# Computed binder changes against a DUF3558 domain-containing protein

An outward-facing tyrosine on a β-strand is the most distinctive feature of the site described here. It belongs to a DUF3558 domain-containing protein from Actinokineospora, and the binder is a 64-residue minibinder that lays two helices across the surface around it.

Target sequence: MGVRSWAGAVLVAVALGTSACSSDEQAAPPPPTPIGDGPLRLTDPCTLLPASAASVAGLRRVTPTGGTGYRDCQFEHGPQGSAPDYSVSVGIIASGEFPSTQDSTLFVRDTTAPAGRQGTRLRYTAVPACQYVADTAPKERISVMVTGAAGGAEQACQVLDSLAAEVVKALPAGV

Starting binder sequence: NDKAFFIINIRQLLRYVLRRLEYRLRRRKKKDDDDDEEDEEEEERELYNALSFLLKIIEKYILR

Predicted starting complex, target first:
Amino acid sequence: MGVRSWAGAVLVAVALGTSACSSDEQAAPPPPTPIGDGPLRLTDPCTLLPASAASVAGLRRVTPTGGTGYRDCQFEHGPQGSAPDYSVSVGIIASGEFPSTQDSTLFVRDTTAPAGRQGTRLRYTAVPACQYVADTAPKERISVMVTGAAGGAEQACQVLDSLAAEVVKALPAGV
Amino acid sequence: NDKAFFIINIRQLLRYVLRRLEYRLRRRKKKDDDDDEEDEEEEERELYNALSFLLKIIEKYILR
């Protein structure tokens, strides 16, 4: 008596025709884990320097890496198979605090506005590096960093200024 | 957390150091051709400067 009441289990598989019986489905890669609450929290930083702009600049994309609270895309300049003469990082930083802007022993700081977006340029005092940082939200920033230029930090900044403009142009609308 | 900016910079500079070291070790015969002794000394100085700079950042902003 009791068991026949239970035999009425309705099949969930009544969905008709959705069976795209996919032994071999074309799944998109899983979305990235959000790195905060800002507008770029799911953005692949490699999209912020599009392949066409990277190619014009002579940059090859290399395997990206990431860390806690940030995501970045790496590029190298120079012939394939040789040591790069400089590298480029495009990063998205989900941080509430922008580290000290008053430390002139580590950085020479300027205000710049590549492609009209006001931000901070950091010329490194002891390494051949230059970095552009700009807010995209109260707790979200982008970073473009050039490292290793043979002409030192000044050459790194020259390269950075043009690349930062391209990255700013690639920001999603409304950012 | 609030130190993410310094962490990303430390990783970038460390990556720079490691890539330069890796290329020296793998591509040494490409450097035999040219002013390789002078180029090696300059790279060693750059690596030392980058490591010293990383240490200053770590001491000032991470370890304080």
């Amino acid at each position: 008596m009791g068991v026949r009441s239970w035999a009425g289990a309705v099949l969930v598989a009544v969905a008709l025709g959705t069976s795209a019986c996919s032994s071999d489905e074309q799944a998109a890669p899983p979305p990235p884990t959000p790195i905060g609450d800002g507008p770029l929290r799911l953005t692949d930083p490699c999209t912020l320097l599009p392949a066409s702009a990277a190619s014009v600049a002579g940059l090859r994309r290399v395997t990206p890496t990431g860390g806690t609270g940030y995501r970045d895309c790496q590029f190298e300049h120079g012939p394939q198979g040789s040591a790069p003469d400089y590298s480029v990082s495009v990063g998205i930083i989900a941080s509430g605090e922008f580290p000290s802007t008053q430390d002139s022993t580590l950085f020479v700081r300027d205000t710049t506005a590549p492609a009209g977006r006001q931000g901070t340029r950091l010329r490194y005092t002891a390494v051949p590096a230059c970095q552009y940082v700009a807010d995209t939200a109260p707790k979200e920033r982008i970073s473009v960093m050039v490292t290793g230029a043979a002409g030192g930090a000044e050459q790194a900044c020259q390269v950075l200024d043009s690349l930062a403009a391209e990255v700013v142009k690639a920001l999603p609308a409304g950012v | 957390n609030d130190k993410a900016f310094f962490i990303i910079n430390i990783r970038q500079l460390l990556r720079y150091v490691l890539r330069r070291l890796e290329y020296r070790l793998r591509r040494r015969k490409k450097k035999d051709d040219d002013d390789d002794e002078e180029d090696e000394e300059e790279e060693e100085r750059e690596l030392y400067n980058a490591l010293s700079f990383l240490l200053k950042i770590i001491e000032k902003y991470i370890l304080r």

That tyrosine is Y70. Near it on the target lie nonpolar residues (I93, F98, P99, L122, V133) and acidic ones (D72, E76, D103). In the starting design, binder helix 1 covered most of the site: F5 reached F98, P99, L122 and V133, I8 packed against Y70 and I93, and R15 and R19 formed salt bridges with D72 and E76. Helix 2 added F53, K60 and Y61 around L106 and D103.

Changes were tried in sequence, each on the best design so far, called the working design. The binding effects are plausible, but they and the structures behind them were computed, not measured.

1. If the binder took on Y16L, its engagement with the target would likely be impaired. Y16, on helix 1, had packed against G148 of the target, whereas L16 had no contact there that could be placed with confidence. Leucine is smaller and lacks the aromatic ring, which may be why the contact was lost. Y16 stayed in the working design.

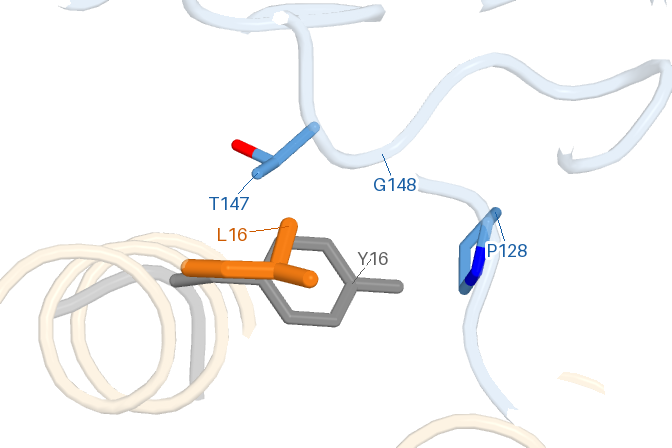
Close-up of Y16L laid onto the earlier pose, with the old side chain in gray, the new one in orange and target residues P128, T147 and G148 in blue. Only one of the repeated predictions is pictured each time, with dashes for its possible hydrogen bonds; some don't hold up in repeat predictions, and the text doesn't count them.

2. In silico, N9V should raise affinity for the target by a wide margin. N9, on helix 1, had hydrogen-bonded to Y124 and Q131 of the target; V9 instead packed against Y124 and M145. A nonpolar side chain probably suits these neighbors better than an amide. The pose also shifted: D2 gained packing on F98 and hydrogen bonds to S100, while F6 lost P99 and R11 lost its hydrogen bond to Y70. N9V was carried forward.

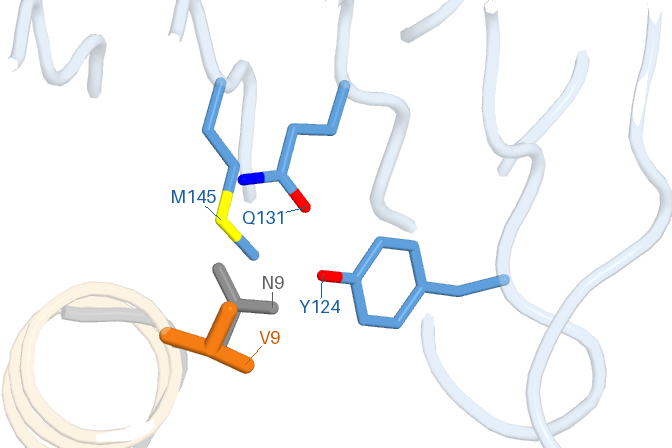
Close-up of N9V, with the old binder laid onto the new pose and target residues Y124, Q131 and M145 drawn.

3. According to the prediction, the I7R variant bound the target about as well as the working design. I7, on helix 1, had packed against Y70. R7 kept that contact and added packing on T68 and a hydrogen bond to its backbone. In a shifted pose, however, D2 gave up F98 and S100 for a backbone pairing with E97, so gains and losses may have offset each other. I7 was kept.

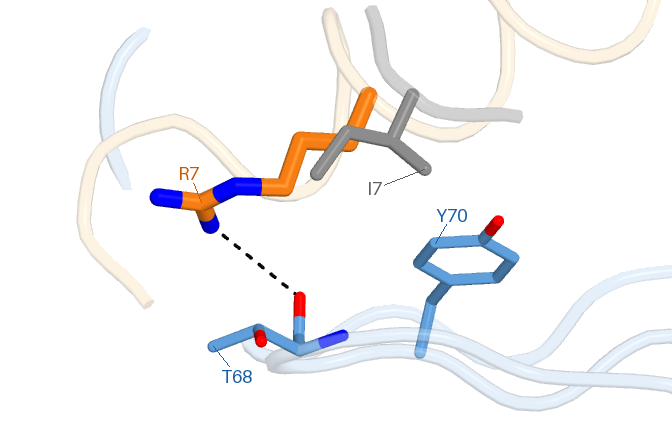
Close-up of I7R, with target residues T68 and Y70 drawn.

4. If N1Q was applied to the binder, binding would stay roughly flat. N1, in the loop before helix 1, had only grazed S95, E97 and F98 of the target, and Q1 was equally marginal beside T68 and S95. Both side chains are polar amides, which fits the small effect. The pose moved, with K3 gaining a salt bridge to E97 as D2 lost its contacts with F98 and S100. N1 remained.

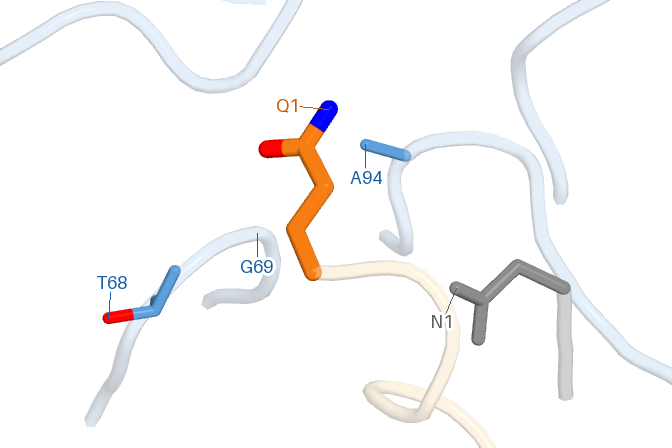
Close-up of N1Q, with the old binder laid onto the new pose and target residues T68, G69 and A94 drawn.

5. If the binder took on F5L and R11S together, its engagement would likely be severely impaired. F5 had packed against I93, F98, T101 and Q131 of the target; L5 kept I93 and gained P99 but lost the rest. R11 had packed on T65 and Y70 and hydrogen-bonded to T65, while S11 merely skimmed both. Each replacement is smaller, so lost contact area is a likely cause, but the pair cannot be separated here. Neither change was kept.

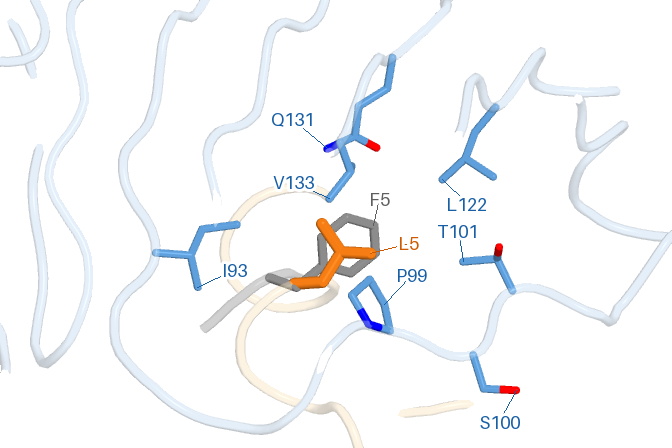
Close-up of F5L, with target residues I93, P99, S100, T101, L122, Q131 and V133 drawn.

6. In silico, L13Y should lower affinity for the target sharply. L13, on helix 1, had packed between V127 and M145 of the target. Y13 held V127 but exchanged M145 for P128 and T147. The bulkier, more polar tyrosine may fit poorly where leucine had sat. The pose shifted as well, and D2 lost F98, although R11 regained a hydrogen bond to Y70. L13 stayed.

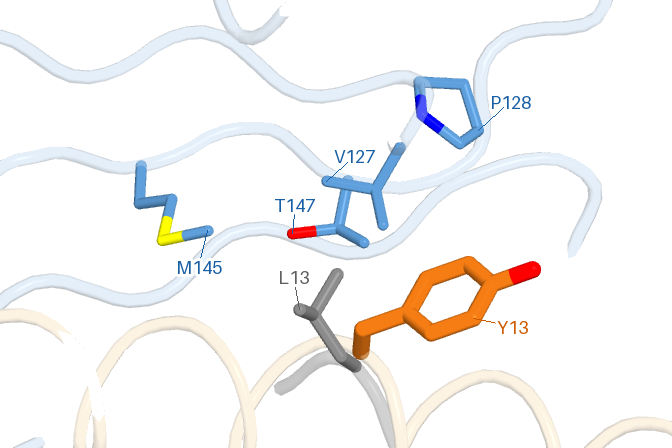
Close-up of L13Y, with target residues V127, P128, M145 and T147 drawn.

7. According to the prediction, the L25H variant bound the target no differently from the working design, within a small uncertainty. Residue 25, on helix 1, had no steady contact with the target as leucine and none as histidine. With no interface contact to alter, a flat result is unsurprising. L25 was retained.

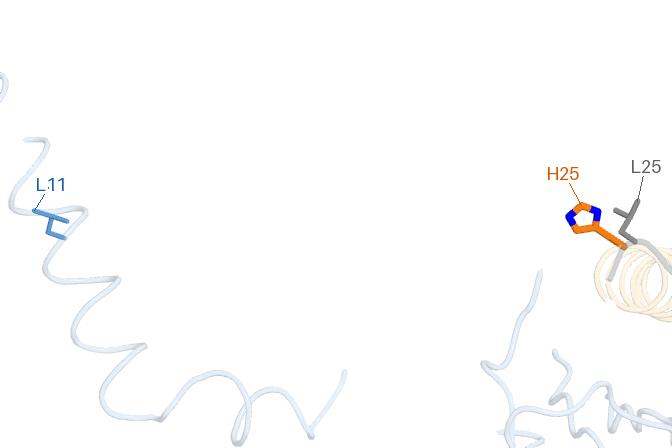
Close-up of L25H, with target residue L11 drawn.

8. If E44F was applied, binding would stay about the same. Residue 44, on helix 2, touched nothing on the target steadily, either as glutamate or as phenylalanine. The only recorded difference lay elsewhere, where F5 gained packing on F107. An added aromatic ring presumably brings little when it has no partner across the interface. E44 was kept.

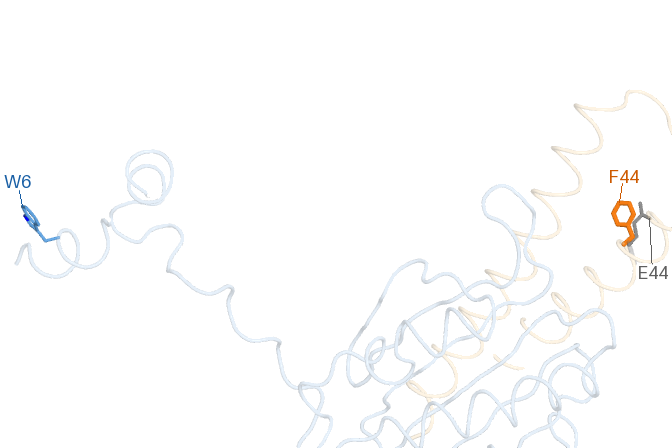
Close-up of E44F, with target residue W6 drawn.

9. If the binder took on D2T and L18G, its engagement with the target would likely be impaired. D2, in the loop before helix 1, had packed on F98 and hydrogen-bonded to S100; T2 turned to E97 instead. L18, on helix 1, had no steady target contact, and neither did G18. Glycine tends to loosen helices, so either change could have contributed, and the loss cannot be assigned. The working design kept D2 and L18.

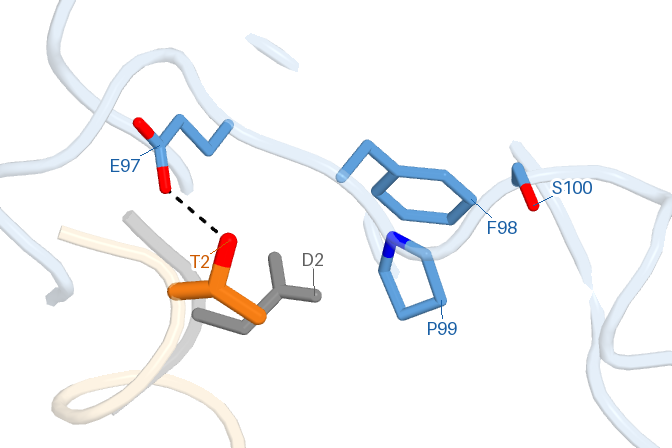
Close-up of D2T, with target residues E97, F98, P99 and S100 drawn.

10. In silico, V17D with K60R should lower affinity for the target by a wide margin. K60, on helix 2, had formed a salt bridge with D103 of the target; R60, though it carries the same charge, made no steady contact. Position 17, on helix 1, had none before or after. The missing salt bridge may account for part of the loss, but the pose also shifted and V17D was present too. Both changes were dropped.

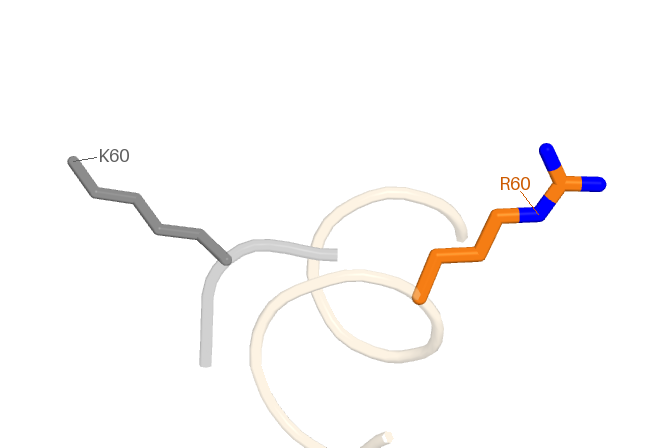
Close-up of K60R, with the old binder laid onto the new pose and no target residue close enough to be drawn.

11. According to the prediction, the variant with I8Y and L18F bound the target better than the working design. I8, on helix 1, had packed against Y70 and I93. Y8 kept both, added G91 and S143, and formed hydrogen bonds to S89 and S143. Residue 18 still touched nothing on the target. The larger aromatic side chain at position 8 probably helped, though L18F cannot be ruled out as a contributor. In the shifted pose, K3 bridged to E97 while D2 left F98 and S100. Both changes were carried forward.

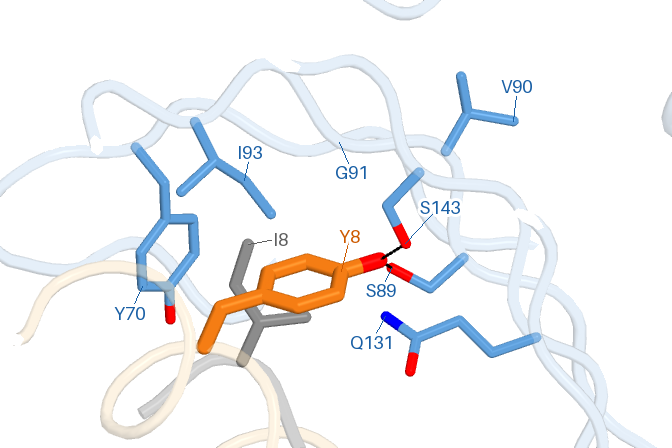
Close-up of I8Y, with target residues Y70, S89, V90, G91, I93, Q131 and S143 drawn.

12. If Y8F was applied to the new working design, binding would stay about level. F8 kept the packing of Y8 on Y70, G91, I93 and S143 but lost the hydrogen bonds to S89 and S143. The aromatic ring therefore seems to matter more here than the hydroxyl. Y8 was retained.

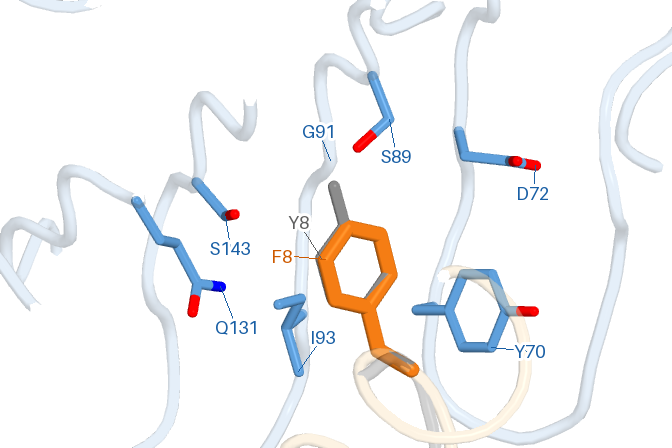
Close-up of Y8F, with target residues Y70, D72, S89, G91, I93, Q131 and S143 drawn.

13. If the binder took on N1D, its engagement with the target would likely be preserved, give or take a little. N1 now lay loosely near T68, G69, A94, S95 and G96, and D1 grazed only A94 and S95. Contacts this weak probably leave little to lose. N1 stayed.

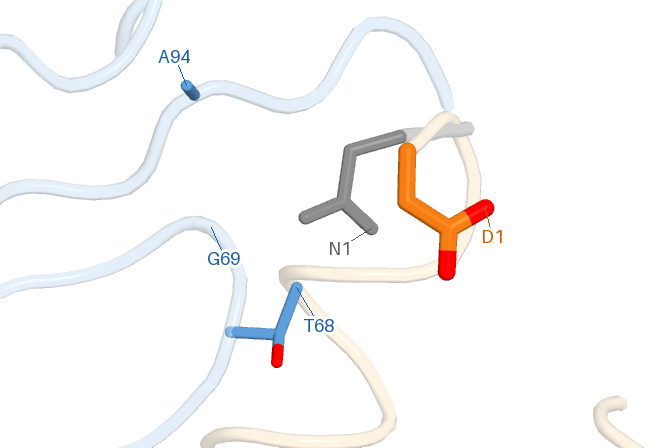
Close-up of N1D, with target residues T68, G69 and A94 drawn.

14. In silico, R11S on its own should not noticeably alter affinity for the target. R11 had hydrogen-bonded to the backbone of T65 and G66 and packed on T65 and Y70; S11 kept only a hydrogen bond to Y70. Nearby, R15 gave up T63 and Q74 but gained a salt bridge with E76, which may have compensated. R11 was kept.

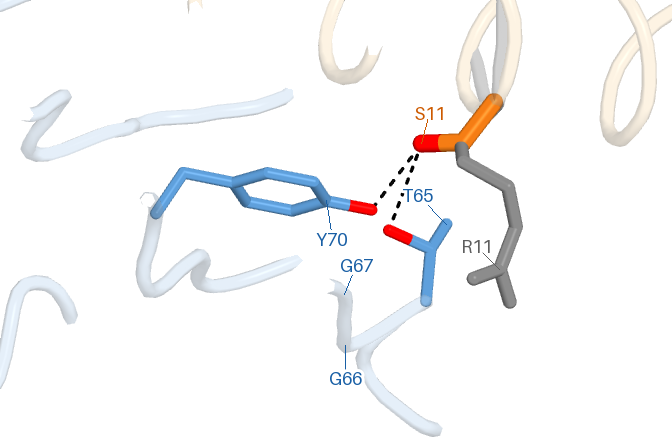
Close-up of R11S, with target residues T65, G66, G67 and Y70 drawn.

15. According to the prediction, the I7R variant, tried again on the newer working design, bound about as well as its parent. I7 now only brushed T68 and Y70, while R7 packed on T68 and hydrogen-bonded to its backbone. That added polar contact apparently brought little net gain. I7 remained.

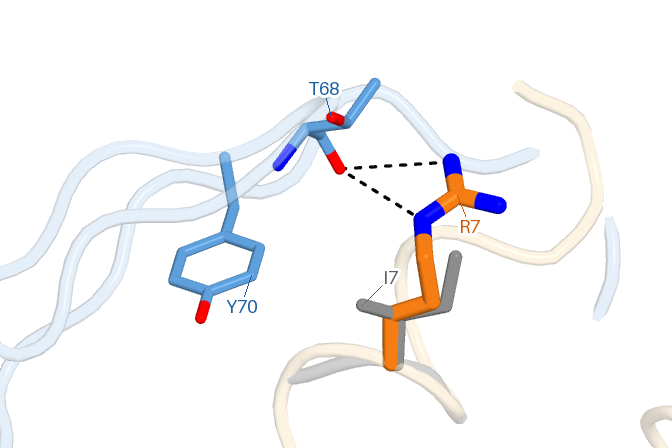
Close-up of I7R in the later design, with target residues T68 and Y70 drawn.

16. If F53M was applied, binding would stay nearly flat. F53, on helix 2, had packed against L106, Y124, A126 and V127 of the target. M53 held all four and added T125. Both side chains are large and nonpolar, which likely explains the tolerance. F53 was retained.

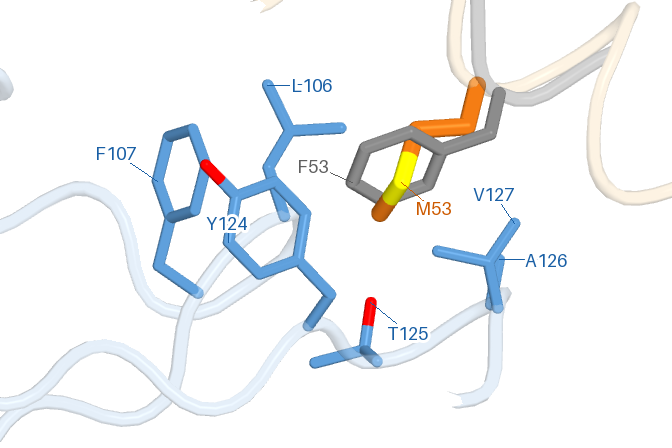
Close-up of F53M, with target residues L106, F107, Y124, T125, A126 and V127 drawn.

17. If the binder took on Y61F, its engagement would likely be preserved, with at most a small difference. Y61, on helix 2, had packed on D103, L106 and F107 and hydrogen-bonded to D103. F61 kept all the packing and lost only the hydrogen bond, which therefore seems to add little. Y61 stayed.

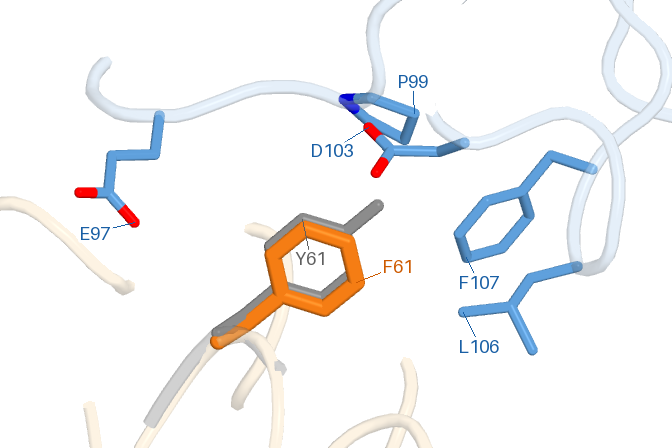
Close-up of Y61F, with target residues E97, P99, D103, L106 and F107 drawn.

The best design overall was the one from step 11, which differs from the start by I8Y, N9V and L18F. It was predicted to bind far better than the starting design.

Final binder sequence: NDKAFFIYVIRQLLRYVFRRLEYRLRRRKKKDDDDDEEDEEEEERELYNALSFLLKIIEKYILR

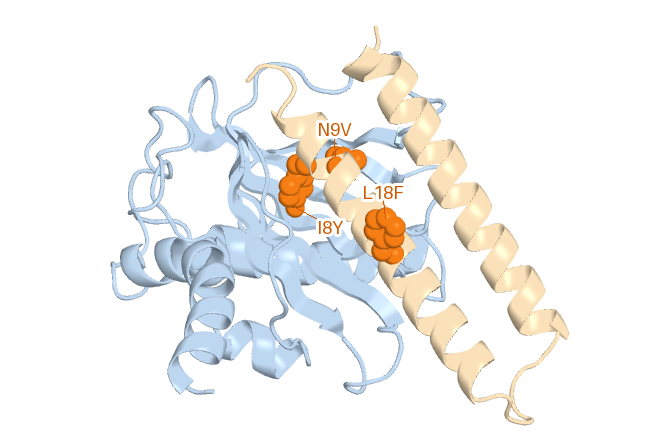
The whole final complex, with the target in pale blue, the binder in pale orange and the side chains that differ from the start as orange spheres.

The predictions favor a binder whose first helix presents nonpolar and aromatic side chains to the strands around Y70. Position 9 calls for a nonpolar residue: valine beside Y124 was strongly preferred to asparagine. Position 8 suits an aromatic ring against Y70, G91 and I93, with tyrosine and phenylalanine about equal; its advantage over isoleucine was seen only alongside L18F. Position 13 favors compact leucine over tyrosine, and position 16 favors tyrosine over leucine near G148.

F5 is best left as phenylalanine, packed among I93, F98, P99, L122 and V133. Its change to leucine was tested only with R11S, but R11S alone was later tolerated, which points toward F5, albeit in a different working design. Lysine at position 60, paired with D103, also looks worth keeping, although its replacement was tested only with V17D. The same caution applies to D2, which was changed only together with L18.

Other positions offer more freedom. The tested changes at 1, 7, 25, 44, 53 and 61 made little predicted difference, provided that 53 and 61 kept their large packing side chains. The salt bridges from R19 to E76 and K3 to E97 match the target's acidic character, but neither binder residue was varied, so their value is untested. What the predictions advise against is a polar amide at 9, a bulky tyrosine at 13 and a smaller side chain at 16. They also give reason to be wary of trimming F5, and of assuming that a hydrogen bond gained at the rim will improve binding.